# Mutating a minibinder against LRP2-binding protein

The target is LRP2-binding protein from Araneoidea spiders, possibly a single domain of it: MGELCYKGIVVPKDDRMAEKYWLRGATMAKSPATGCHYYGTVECQASLGMFYSNAQDSNLKKAFQWHKRAQESGNLVSEGALGIMYLFGIGTDQELQLAYHHLTSAAAKGNTYAKGYLAAYYYKRQMYGRTISLGRELLTMDDFKSSARSQGCPVDHVKRGMSIGCYYYALCCQYGYGTLKDCEFAKDLIKKALKLCPDIAFDVHEKAILGTA

The starting design is a 92-residue minibinder: GERMLSPELQGITPDQLVEFFKRPEIQQAMRRLSGRQIITLFKIFYVMVTEGHSVEEIIDVAREHIPEEDITDDEIEFILDRLEEWYAELIQ

The site centers on a helical stretch of the target where Lys187, Lys191 and Lys195 lie among the nonpolar Ile190, Leu194 and Pro198. The binder covers it with helices 4 and 5 and the loop between them, while helices 2 and 4 also meet target Ile9. All structures and outcomes here are model predictions, so experiments might show something different.

Mutant 1. H53L/D60E is predicted to improve binding over the starting design. In the binder's loop, Leu53 still rests against target Lys187 and Ile190, but gives up histidine's backbone hydrogen bond to Lys187 and its contact with Lys191. On helix 5, Asp60 pairs only with target Lys195, whereas the longer Glu60 bridges to Lys191 too. The pose shifts, and binder Glu51 gains a hydrogen bond to target Tyr167. Either mutation could supply the benefit, and both are carried forward.

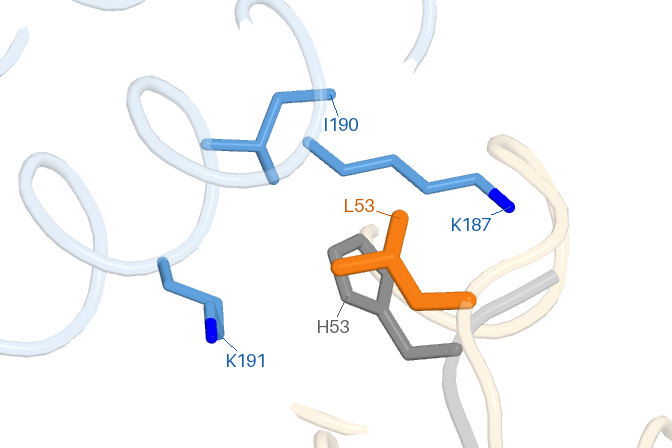
H53L is shown with the old side chain in gray, the new one in orange, and target Lys187, Ile190 and Lys191 in blue. Here and below, any dashes link polar atoms that lie close in one sampled model; the text counts only contacts that most of the models share.

Mutant 2. G52D/H65E is predicted to be severely damaging relative to the best design so far. His65, on binder helix 5, hydrogen-bonds to the backbone of target Leu194 and Lys195 and lies against Pro198, while the loop's Gly52 grazes target Lys187. The mutant sits differently, with neither new carboxylate holding a contact. Losing the histidine's hydrogen bonds is a plausible cause, though the loop may also need glycine's flexibility.

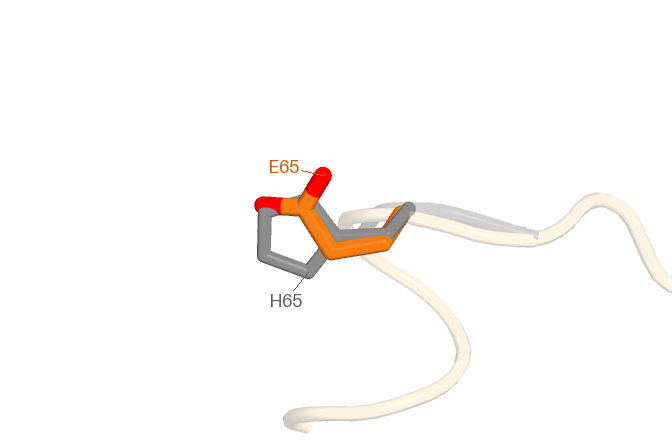
H65E is shown with the old binder laid onto the new pose and no target residue near enough to draw.

Mutant 3. With I44T/Y46F, predicted binding is much weaker. Both sit on binder helix 4. Ile44 packs against target Pro198, but the smaller, polar threonine only brushes Pro198 and Leu194. Phe46 keeps tyrosine's contact with target His205. This points to lost nonpolar packing at position 44, without excluding a role for the tyrosine hydroxyl.

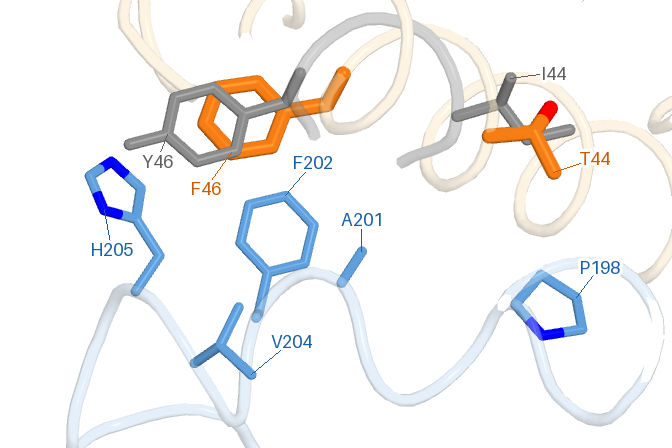
I44T/Y46F is shown with target Pro198, Ala201, Phe202 and His205.

Mutant 4. D15I/V47L is predicted to impair binding sharply. Position 15, on binder helix 2, has no lasting target contact before or after. On helix 4, Val47 touches target Leu194 and Ala201, and leucine trades Ala201 for Tyr167. The larger side chain may fit poorly, but these contacts do not explain so large a loss.

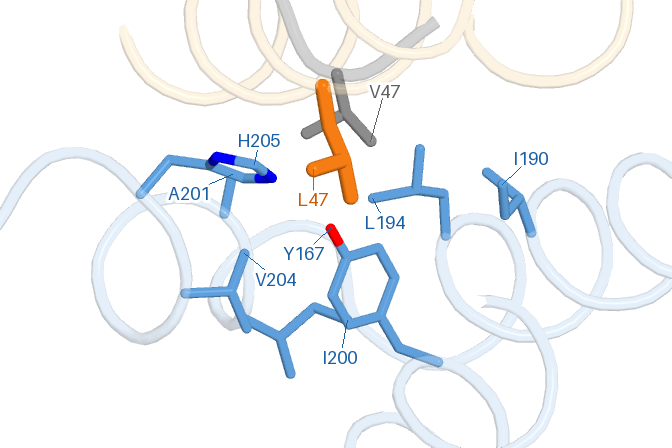
V47L is shown among target residues including Tyr167, Leu194 and Ala201.

Mutant 5. K22H/I38M leaves predicted binding about the same. Although the pose shifts, neither position 22 on binder helix 2 nor position 38 on helix 4 steadily engages the target in either design, which may explain the indifference. Neither mutation is kept.

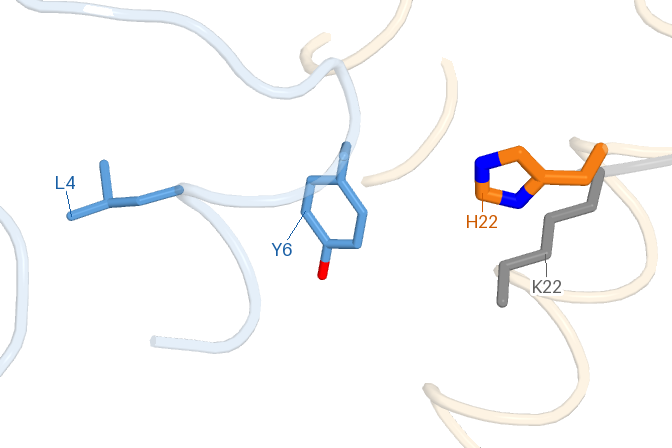
K22H is shown with target Leu4 and Tyr6.

Mutant 6. P14L/I39V is predicted to be tolerated, with no clear gain. On binder helix 2, Pro14 touches target His205, and leucine touches Phe202 instead. On helix 4, shortening Ile39 to valine removes a contact with target Ile9. These changes may be minor or may offset each other, and mutant 1 remains the best design so far.

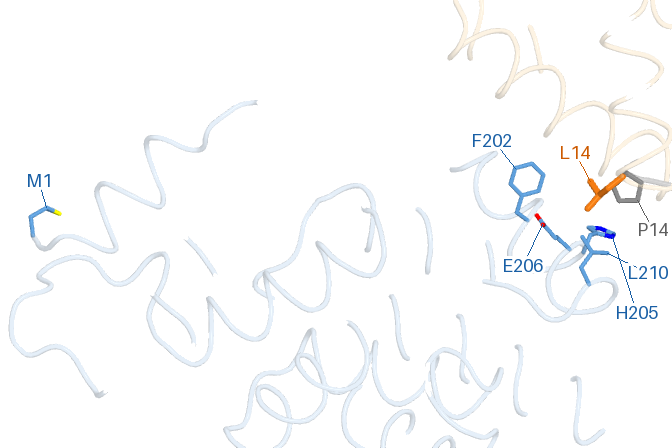
P14L is shown with target residues including Phe202, His205 and Glu206.

Mutant 7. Predicted binding is far weaker for V47L/E60P. This time binder Leu47 keeps target Leu194 and Ala201 while adding Tyr167. Pro60 loses glutamate's salt bridges to target Lys191 and Lys195 and, lacking a backbone NH, may distort helix 5. Proline is an obvious suspect, but V47L also appears in mutant 4 and may share the blame.

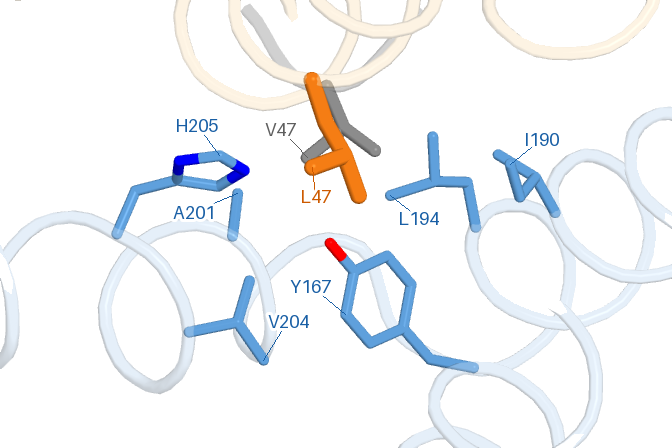
V47L is shown with target Tyr167, Ile190, Leu194 and Ala201.

Mutant 8. K22F/H65V is predicted to be highly damaging. The mutant cannot be placed reliably on the target, so its contacts are unknown. Beforehand, binder Lys22 has no stable partner, whereas His65 hydrogen-bonds to the backbone of target Leu194 and Lys195. A valine side chain cannot do this, making H65V the likelier cause.

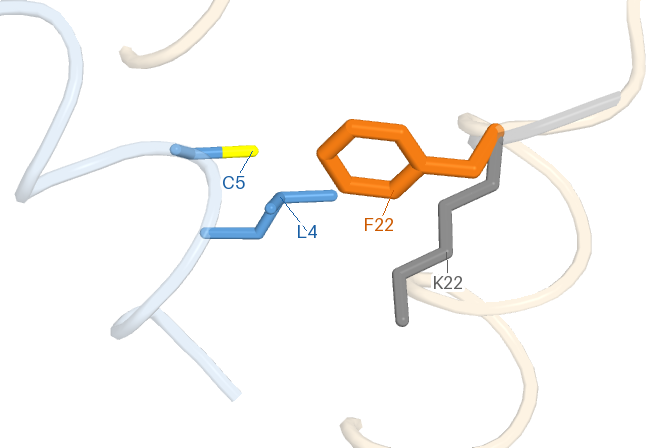
K22F is shown near target Leu4 and Cys5, with the mutant laid onto the earlier design's pose.

Mutant 9. L53F/E57D is predicted to be strongly advantageous. In the binder's loop, Phe53 keeps leucine's contacts with target Lys187 and Ile190 and also reaches Lys191. A broad ring plausibly suits this surface, since lysines offer long hydrocarbon stems beneath their charged tips. On helix 5, Asp57 adds a salt bridge to target Lys191, which Glu57 only leans against in mutant 1. Binder Tyr46 and Val47 also gain contact with target Phe202. The mutations' contributions cannot be separated, and both are carried forward in the new best design so far.

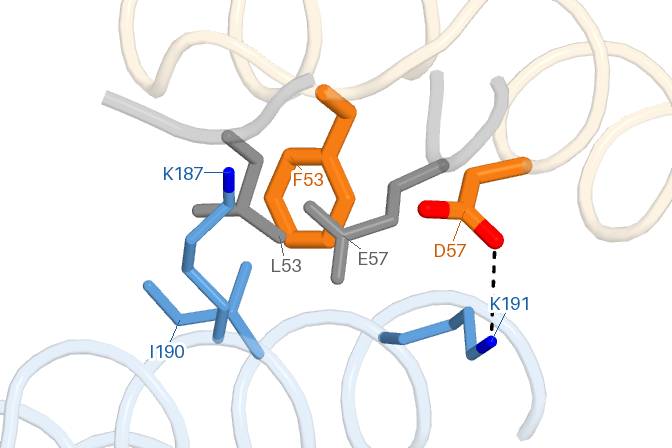
L53F/E57D is shown with target Lys187, Ile190 and Lys191.

Mutant 10. F53K/H65M is predicted to impair binding greatly compared with mutant 9. The binder adopts another pose, in which both the ring packing of Phe53 and the hydrogen bonds of His65 are gone, and neither replacement settles on the target. Binder Lys53 may also be repelled by the target's lysines.

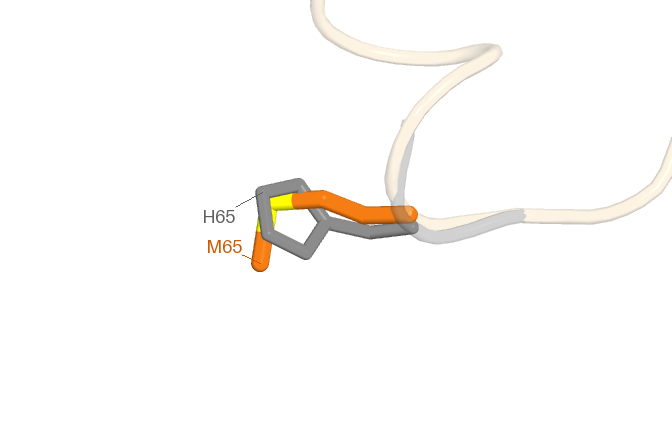
H65M is shown with the old binder superimposed on the new pose and no target residue within drawing range.

Mutant 11. For P14E/H65Q, predicted binding is weaker. Binder Gln65 retains the backbone hydrogen bond to target Lys195 and the contact with Pro198, but loses the bond to Leu194. Where binder Pro14 skims target Glu206, Glu14 meets Phe202 and forms a salt bridge with Lys7, while approaching Glu206's like charge. Glutamine's partial imitation of histidine may explain why this loss is milder than with the other His65 replacements.

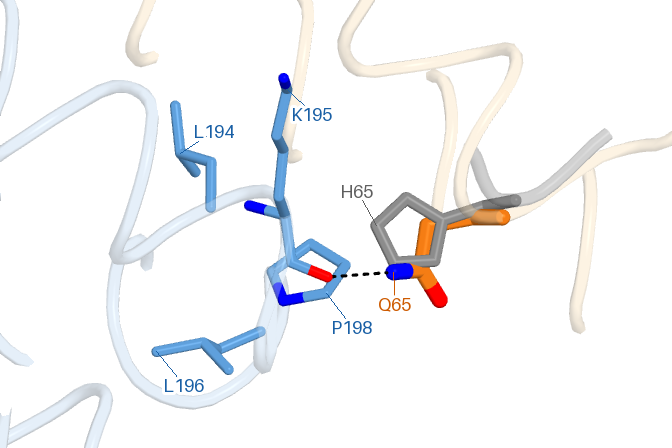
H65Q is shown with target Leu194, Lys195, Leu196 and Pro198.

Mutant 12. I39V/E64R is predicted to be very damaging. Binder Ile39 now nestles against target Met1, Leu4 and Val10, and valine loses these contacts. On helix 5, Arg64 touches target Lys195 as Glu64 does, but brings positive charge to a lysine-rich surface. The tolerance of I39V in mutant 6 suggests the charge reversal is responsible, although Ile39 has more packing to lose here.

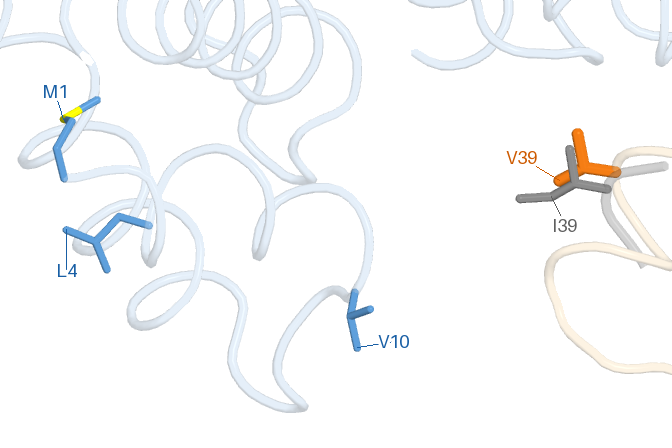
I39V is shown with target Met1, Leu4 and Val10.

Mutant 13. D15A/F42V is predicted to be tolerated, leaving binding essentially unchanged. Binder Asp15 now forms a salt bridge with target Lys7, and Phe42 on helix 4 contacts target Leu4, Ile9 and Phe202. The smaller replacements lose all of this, suggesting that some visible contacts contribute little. The mutations are not kept.

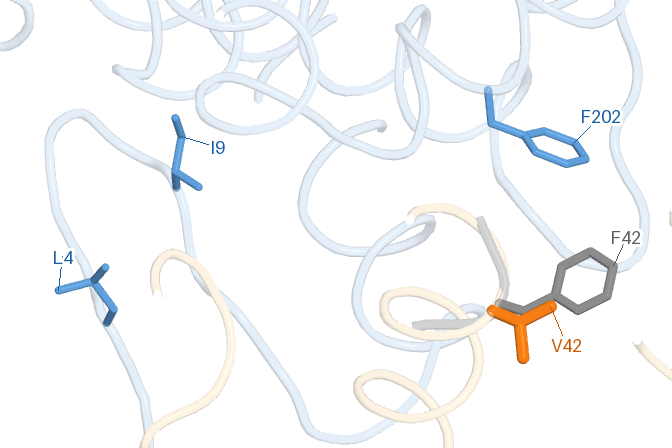
F42V is shown with target Leu4, Ile9 and Phe202.

Mutant 14. P14D/E60Y makes predicted binding much weaker. Binder position 14 merely exchanges a glancing contact with target Glu206 for one with Lys7. Binder Tyr60 hydrogen-bonds to target Lys195 but cannot replace glutamate's salt bridges to Lys191 and Lys195. As in mutant 7, losing this negative charge probably contributes.

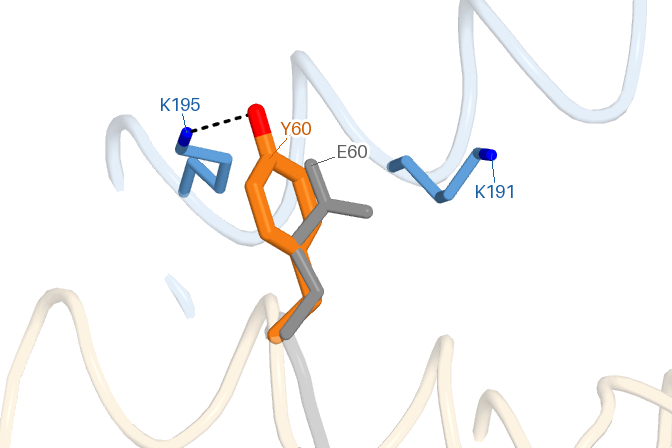
E60Y is shown with target Lys191 and Lys195.

Mutant 15. V18I/F53E is predicted to impair binding severely. Beforehand, Val18 on binder helix 2 touches target Lys7 and Ile9, and binder Phe53 covers target Lys187, Ile190 and Lys191. No dependable pose emerges for the mutant, so new contacts offer no explanation. Replacing the ring with a carboxylate is the more drastic change, suggesting that position 53 needs packing despite the nearby positive charges.

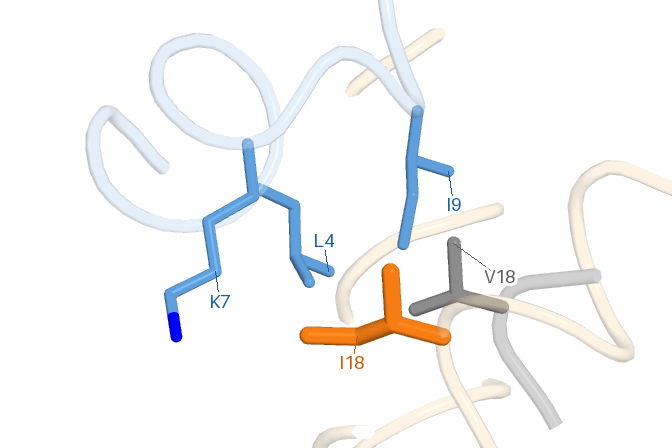
V18I is shown with target Leu4, Lys7 and Ile9.

The best design overall is mutant 9, which carries H53F/E57D/D60E relative to the start. Its interface is confidently modelled, and its predicted binding is far stronger than the starting design's.

Its sequence is: GERMLSPELQGITPDQLVEFFKRPEIQQAMRRLSGRQIITLFKIFYVMVTEGFSVEDIIEVAREHIPEEDITDDEIEFILDRLEEWYAELIQ

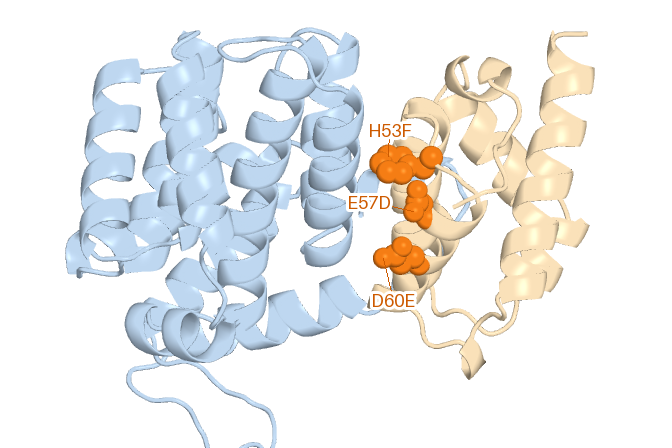
The final complex is shown with the target in pale blue, the binder in pale orange, and side chains that differ from the start as orange spheres.

Against this target, the predictions favor a binder that both packs against the lysine-rich helix and pairs with its charges. Because the mutations come in pairs, individual roles remain inferences. Binder position 53 appears best served by an aromatic ring over target Lys187, Ile190 and Lys191. Acidic side chains, Asp57 and Glu60, suit target Lys191 and Lys195, and histidine at 65 supplies hydrogen bonds to the target backbone. Nonpolar Ile44 and compact Val47 fit against target Pro198 and Leu194, respectively.

Binder positions 15, 22, 38 and 42 each accept at least one substitution with little predicted effect. The predictions disfavor designs that put a charge at 53, remove the acid at 60, place arginine at 64 or replace His65, and they advise caution with threonine at 44, leucine at 47 and aspartate at 52.